# Editing a nanobody's interface with DivK

Target, the polar-differentiation response regulator DivK from Sphingobacterium: MNKKIFICEDNIHVLNAIMDVLSVTGAELIAELDSTRALERMLTIRPDVLICDIEMPIVSGSELIRLIRKSEILNNVFVLGISASHNGKEASMLAGANAFIEKPFDICDFMAALPF

Starting nanobody (VHH): QVQLVESGGGSVQAGGSLRLSCAASGNTSSLVQVGWFRQGPGKEREGVASIILSDGTTYYTDSVKGRFTISQDNAKNTIYLQMNSLKPEDTAMYFCAGLRFITSHFYVPELYQYWGRGTQVTVSS

Computed backbone of the complex, before any changes:
Amino acid sequence: MNKKIFICEDNIHVLNAIMDVLSVTGAELIAELDSTRALERMLTIRPDVLICDIEMPIVSGSELIRLIRKSEILNNVFVLGISASHNGKEASMLAGANAFIEKPFDICDFMAALPF
Amino acid sequence: QVQLVESGGGSVQAGGSLRLSCAASGNTSSLVQVGWFRQGPGKEREGVASIILSDGTTYYTDSVKGRFTISQDNAKNTIYLQMNSLKPEDTAMYFCAGLRFITSHFYVPELYQYWGRGTQVTVSS
């Protein structure tokens, strides 16, 4: 019944804004601020949804999405990409995201992008 | 809203022990991870320990590993910090803090939504 949502976002203010939107869902929310640790944690957690900022240092969100799509365990995870740029949208969708939201976002557009 | 109330602070000699309690009340269903922070004289607030309430996973800062233990009551409304082998440098105001999401970055105070008022721990030599 309860969905698990994994949020990979290195900006604390953006992360908290995402958590405010998600607070009404009843989902179990897991945050990762360090994109280099995200894949390892997701293999253990096995979330239903990944929300992924594209502009992250070291491992970009598009690179993380590609890694997830190659994983036998995680390839079916619903991926919502988030970016401040149109280039980020294209990169995330080509990497295998299911949906995309541009920053700044509002609650209605964000919720409409989720699979539930 | 969630209210967090710390208790169990006090004065103790070096090498002694104290057990802090954090009682949670209100809308506690939104509380998924609880941490302890401390702030010593002239120092920044720092993370000490944290526990994920659903599965009991714990985190500790290096300076307290092996000496402090965080745990939860089966009733799920109280979190404990058992502090053994206390040192003068453990002297601080200790704060209980609550998260509405799970994170391994337990030491980042800006992530926490709920805060207690703190309880003083003083360790004399």

The site centred on a target strand, Glu28 to Glu32, with Leu33 just beyond it and a neighbouring helix carrying Ile12, Asn16, Met19 and Asp20. The nanobody reached it through CDR3, pairing backbones with the strand and setting side chains against the helix. Numbering is sequential along each chain, not an antibody scheme; every residue discussed from 54 upward belongs to the binder, and the rest to the target.

All structures and binding outcomes here were computed, and none was checked by experiment. Each design was made from the incumbent, meaning the best design so far, and compared with it.

## CDR3 along the target strand

Ile102Leu + Gln113Asn gave a much poorer predicted binder than the start. The binder's Ile102 had rested against target Glu28 and Ile30 while its backbone hydrogen-bonded to those of Leu29 and Ala31; Gln113 had only grazed Asn16. Leucine lacks the β-branching that suits isoleucine to strands, but the variant had no reliable pose from which to identify a cause.

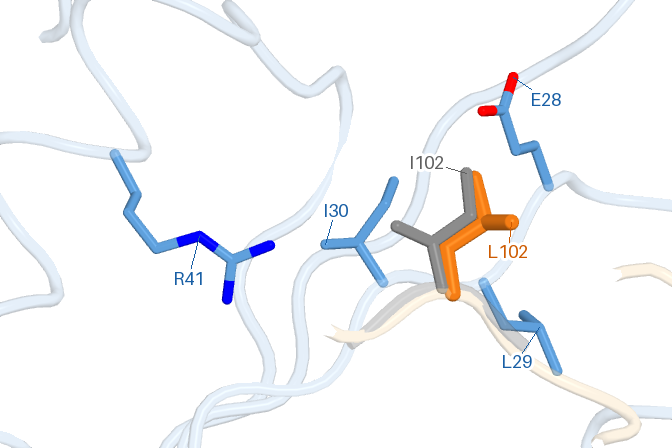
Ile102Leu beside target Glu28, Leu29 and Ile30, with the old side chain gray, the new one orange and target residues blue. Each close-up shows one of several predicted models, with close polar atoms joined by dashes; the text goes by what most predictions agree on, which may be fewer bonds.

With Ile102Arg + Ser104Ala, predicted binding was improved, and both edits were carried forward. Arg102 kept the backbone pairing and packing and added a salt bridge to target Glu28. Arginine plausibly fitted because its long stem can cover Ile30 while its charged tip meets the acid. Ala104 touched the target only lightly, as serine had, though its contribution was not isolated. Elsewhere, binder Thr103 gained packing and a hydrogen bond at Ala31, and His105 settled against Glu32, while Arg100 lost its packing on the helix.

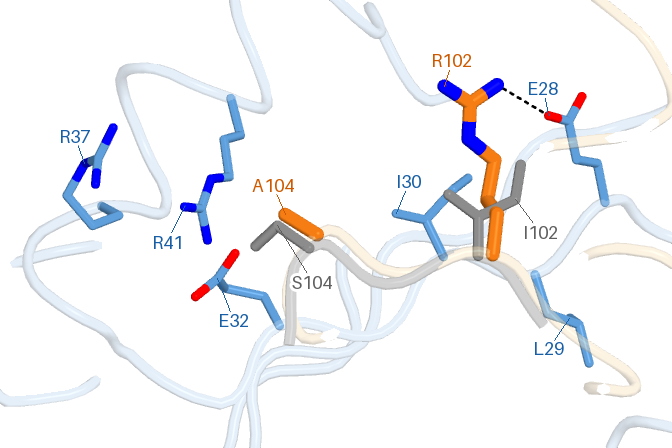
Ile102Arg + Ser104Ala with target Glu28, Ile30, Glu32 and Arg41.

The predicted effect of Phe101Ile + His105Met was strongly negative, and the complex could not be modelled with confidence. Phe101 had lain against target Met19, Leu29 and Ala31. His105 had hydrogen-bonded to Glu32, Arg41 and the Leu33 backbone. Methionine cannot reproduce that polar network, and isoleucine offers less surface than an aromatic ring, so either edit could have been responsible.

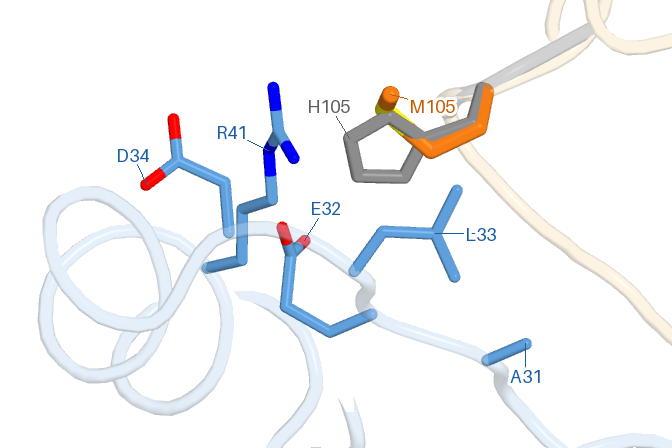
His105Met laid onto the incumbent's pose, near target Glu32, Leu33 and Arg41.

## Between the helix and the strand

Ser54Lys + Phe101Tyr had higher predicted affinity and became the incumbent. Tyr101 retained the ring's contacts with target Met19, Leu29 and Ala31 and added a hydrogen bond to Asn16, a reasonable match for a hydrophobic patch with a polar rim. In CDR2, Lys54 brushed Glu28, whereas serine had made no steady contact. The hydroxyl, the extra positive charge or both may have helped.

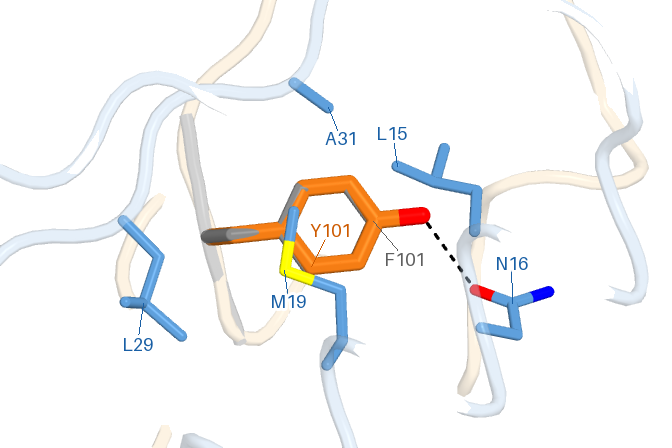
Phe101Tyr among target Leu15, Asn16, Met19, Leu29 and Ala31.

Arg100Ile + Tyr101Phe sharply reduced predicted binding. In the incumbent, Arg100 lay against target Met19 and Asp20 and formed a salt bridge with the latter. The edits removed both that charge and the hydroxyl that reached Asn16, and no dependable pose emerged. Two purely nonpolar side chains may have been a poor match for this partly polar helix face.

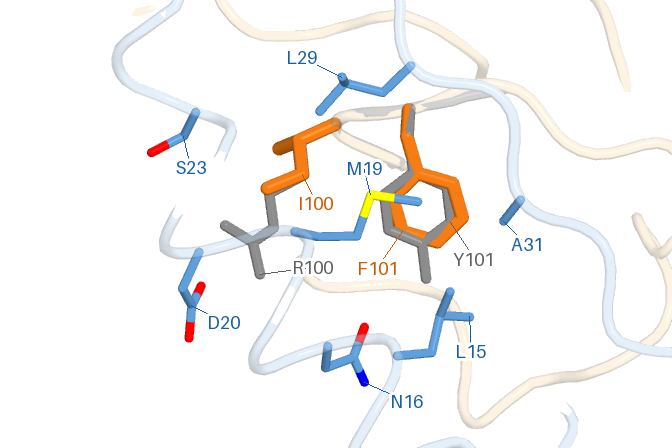
Arg100Ile + Tyr101Phe overlaid on the incumbent's pose, with target Asn16, Met19 and Asp20.

Predicted affinity was lower for Lys54Leu + Arg102Gln. Gln102 preserved the backbone pairing and the contact with target Ile30, but met Glu28 with a hydrogen bond in place of a salt bridge. Leu54 made no consistent contact. Binder Thr103 also lost its packing on Ala31, and Ala104 and His105 lost their contacts with Arg41. Removing two positive charges near Glu28 was a plausible cause.

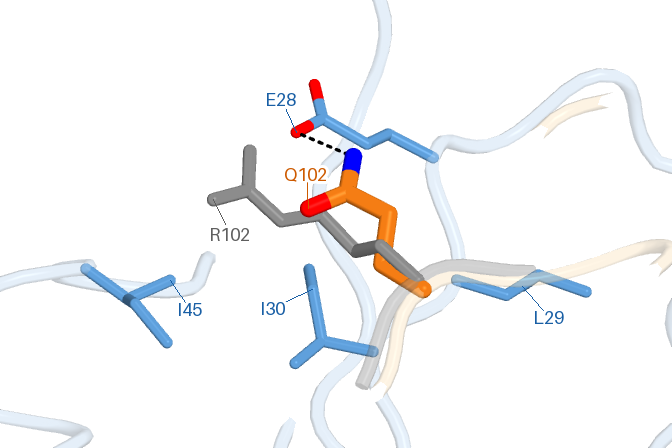
Arg102Gln next to target Glu28, Leu29, Ile30 and Ile45.

Tyr101Phe + Gln113Leu was expected to reduce affinity greatly. It gave up the hydrogen bond from Tyr101 to target Asn16 and replaced Gln113, which skimmed the same residue, with a hydrophobic side chain. The binder's placement became uncertain. These modest contacts did not readily explain so large a loss.

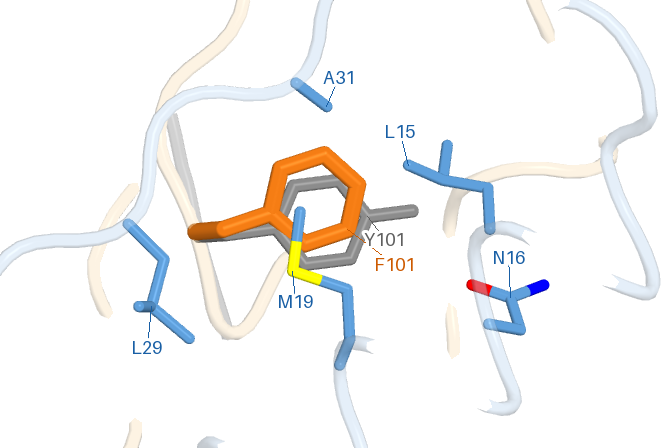
Tyr101Phe placed on the incumbent's pose, near target Asn16, Met19 and Leu29.

Tyr101Phe + Thr103Leu also made a far poorer predicted binder, with no trustworthy pose. Thr103 had sat against target Ala31 and hydrogen-bonded to its backbone. Leucine is larger and has no hydroxyl, so it may have fitted badly that close to the strand, although its effect could not be separated from the change at 101.

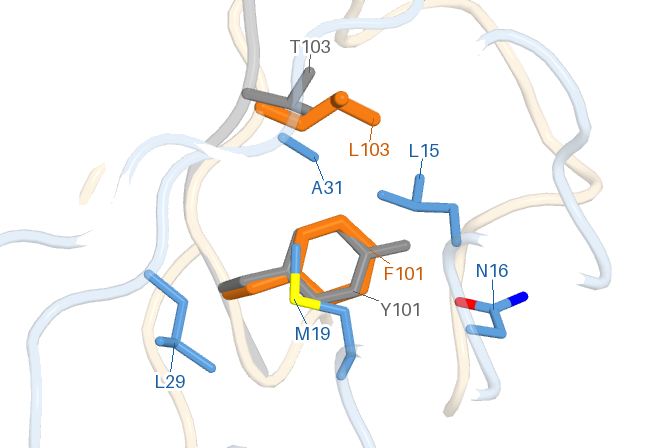
Tyr101Phe + Thr103Leu superimposed on the incumbent's pose, with target Asn16, Met19 and Ala31.

For Arg100His + Tyr101Phe, predicted binding was essentially unchanged, and the incumbent stayed. His100 touched target Met19 without bridging to Asp20, and Phe101 kept the ring's packing without bonding to Asn16. Binder Glu110 gained a backbone hydrogen bond to Asn16, perhaps compensating, while Ala104 lost its packing on Arg41, as did Val108 and Leu111 on Leu33. Thus neither the Asp20 salt bridge nor the tyrosine hydroxyl was indispensable, and the earlier losses could not simply be assigned to Tyr101Phe.

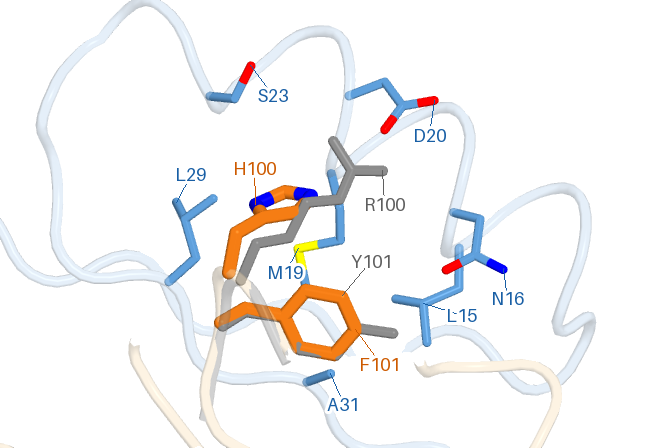
Arg100His + Tyr101Phe laid onto the incumbent's pose, beside target Asn16, Met19 and Asp20.

## Around target Glu28 and Ala31

Lys54Arg + Thr103Ile had a large negative predicted effect and left the binding mode unresolved. The CDR2 edit conserved the charge at a marginal contact with target Glu28, which made position 103 the likelier cause. Isoleucine keeps threonine's branching but adds bulk and has no side-chain donor for the Ala31 backbone.

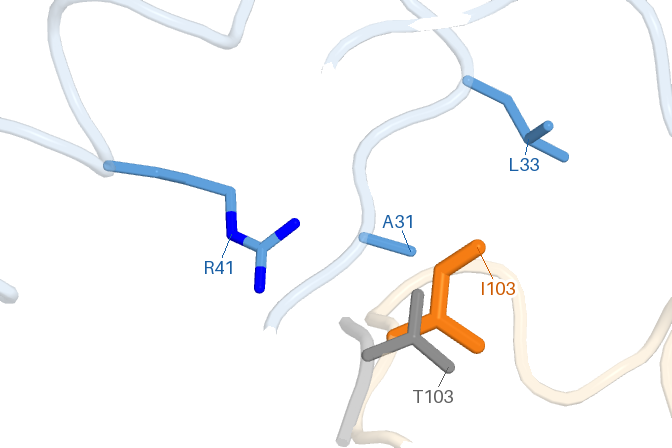
Thr103Ile with target Ala31, Leu33 and Arg41.

After Lys54Asn + Arg102Asn, predicted affinity was much lower. Asn54 still grazed target Glu28, and Asn102 retained the backbone pairing and Ile30 packing, but no longer engaged Glu28. As in the glutamine design, Thr103 lost its packing on Ala31, and Ala104 and His105 lost their Arg41 contacts. Asparagine is one methylene shorter than glutamine, suggesting that reach mattered at 102 as well as charge.

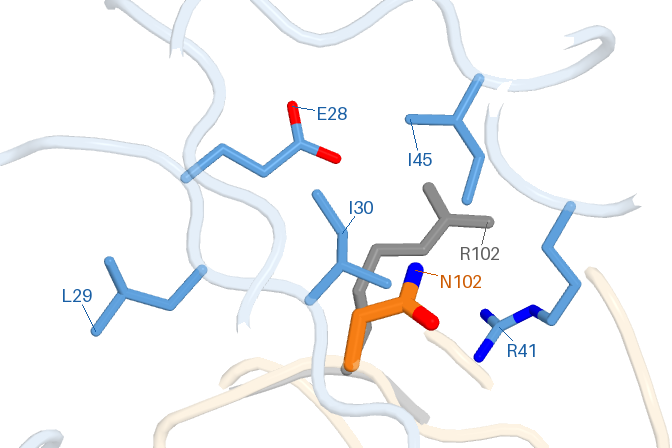
Arg102Asn near target Glu28, Leu29, Ile30 and Arg41.

## Packing across the CDR3 face

Predicted binding was greatly reduced by Tyr101Asp + Leu111Val. Aspartate put a short, charged group where a ring had covered target Met19, Leu29 and Ala31, and burying a carboxylate is generally costly. Valine shortened a side chain that had contacted both Ile12 and Leu33. Without a credible pose, lost hydrophobic packing remained an inference.

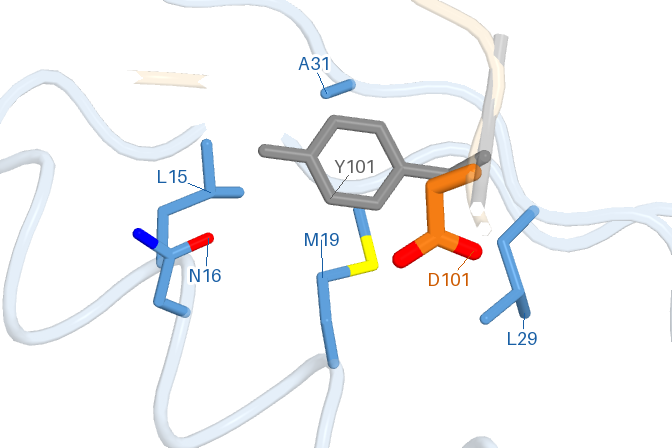
Tyr101Asp overlaid on the incumbent's pose, among target Met19, Leu29 and Ala31.

Arg102Tyr + Leu111Arg was a much poorer predicted binder and could not be placed reliably. Tyrosine could not replace the salt bridge from Arg102 to target Glu28, while arginine at 111 brought a charge to the position facing nonpolar Ile12 and Leu33. Either mismatch might have been enough.

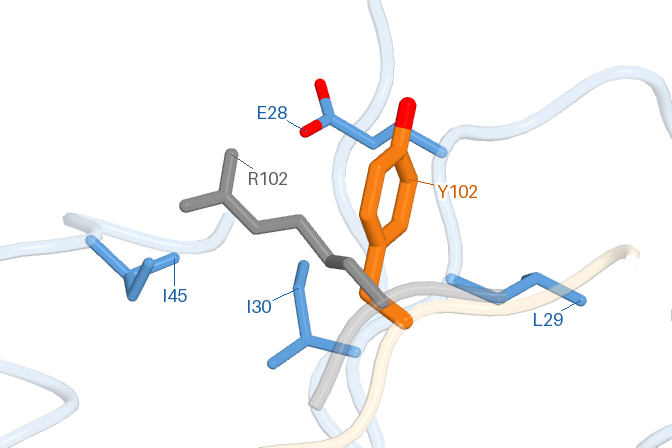
Arg102Tyr set on the incumbent's pose, with target Glu28, Ile30 and Ile45.

For Arg100Gln + Thr103Trp, the predicted effect was strongly negative, with no convincing complex. Glutamine removed the charge paired with target Asp20, but the His100 design had tolerated losing that bridge. Suspicion therefore fell more on tryptophan, whose large ring may have crowded the place where threonine met Ala31.

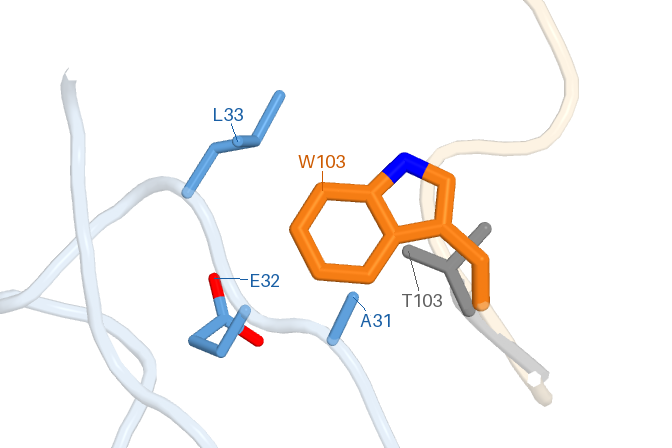
Thr103Trp superimposed on the incumbent's pose, near target Ala31, Glu32 and Leu33.

Tyr101Asp + Arg102Asn was expected to reduce affinity steeply and likewise gave no secure pose. It removed the aromatic ring between the target's helix and strand along with the salt bridge to Glu28, probably weakening two adjacent anchors at once.

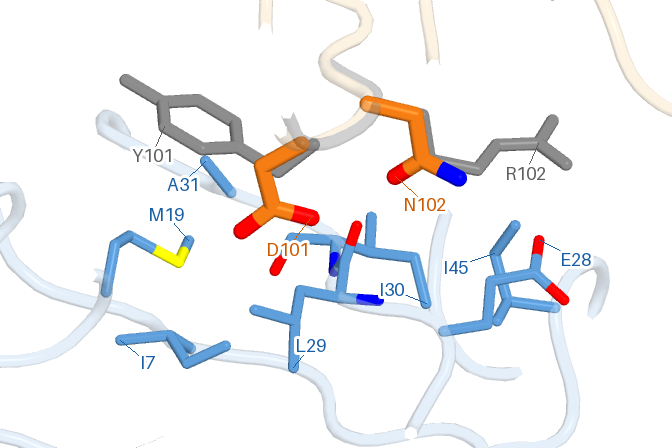
Tyr101Asp + Arg102Asn laid onto the incumbent's pose, with target Met19, Glu28, Leu29 and Ile30.

## The whole interface

The best design carried Ser54Lys + Phe101Tyr + Ile102Arg + Ser104Ala. It was a far better predicted binder than the start, and its interface was modelled with confidence.

Its sequence: QVQLVESGGGSVQAGGSLRLSCAASGNTSSLVQVGWFRQGPGKEREGVASIILKDGTTYYTDSVKGRFTISQDNAKNTIYLQMNSLKPEDTAMYFCAGLRYRTAHFYVPELYQYWGRGTQVTVSS

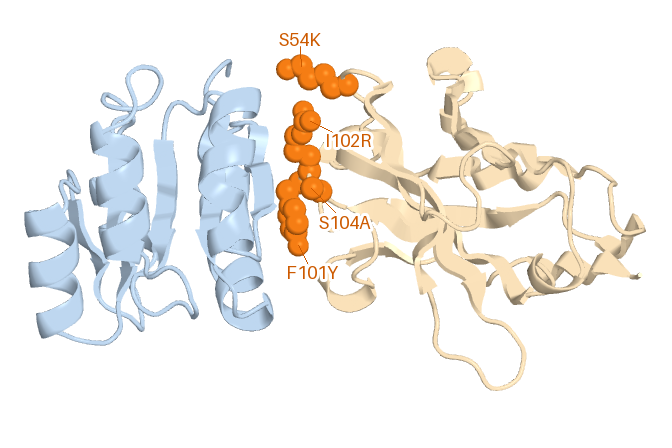
The final complex, with the target pale blue, the binder pale orange and side chains that differ from the start as orange spheres.

The predictions favored a CDR3 that paired its backbone with target Leu29 and Ala31, anchored by binder positions 101 to 103. That meant an aromatic ring at 101 against Met19, Leu29 and Ala31, with tyrosine also reaching Asn16; a long, positive arginine at 102 for Ile30 and Glu28; and a small, hydrogen-bonding threonine at 103 beside Ala31.

Around that core, binder His105 supplied hydrogen bonds to target Glu32, Arg41 and the Leu33 backbone, while Val108, Glu110 and Leu111 covered the patch formed by Ile12 and Leu33. Position 100 accommodated arginine, or histidine alongside Phe101. Lys54 and Ala104 were peripheral, and their separate value was unknown.

Because edits came in pairs, these preferences were inferences. The predictions argued against bulky hydrophobic residues at 103, an acid or a smaller aliphatic residue at 101, and neutral replacements for Arg102. They also gave reason to avoid removing the polar ring at 105, or shortening or charging the leucine at 111.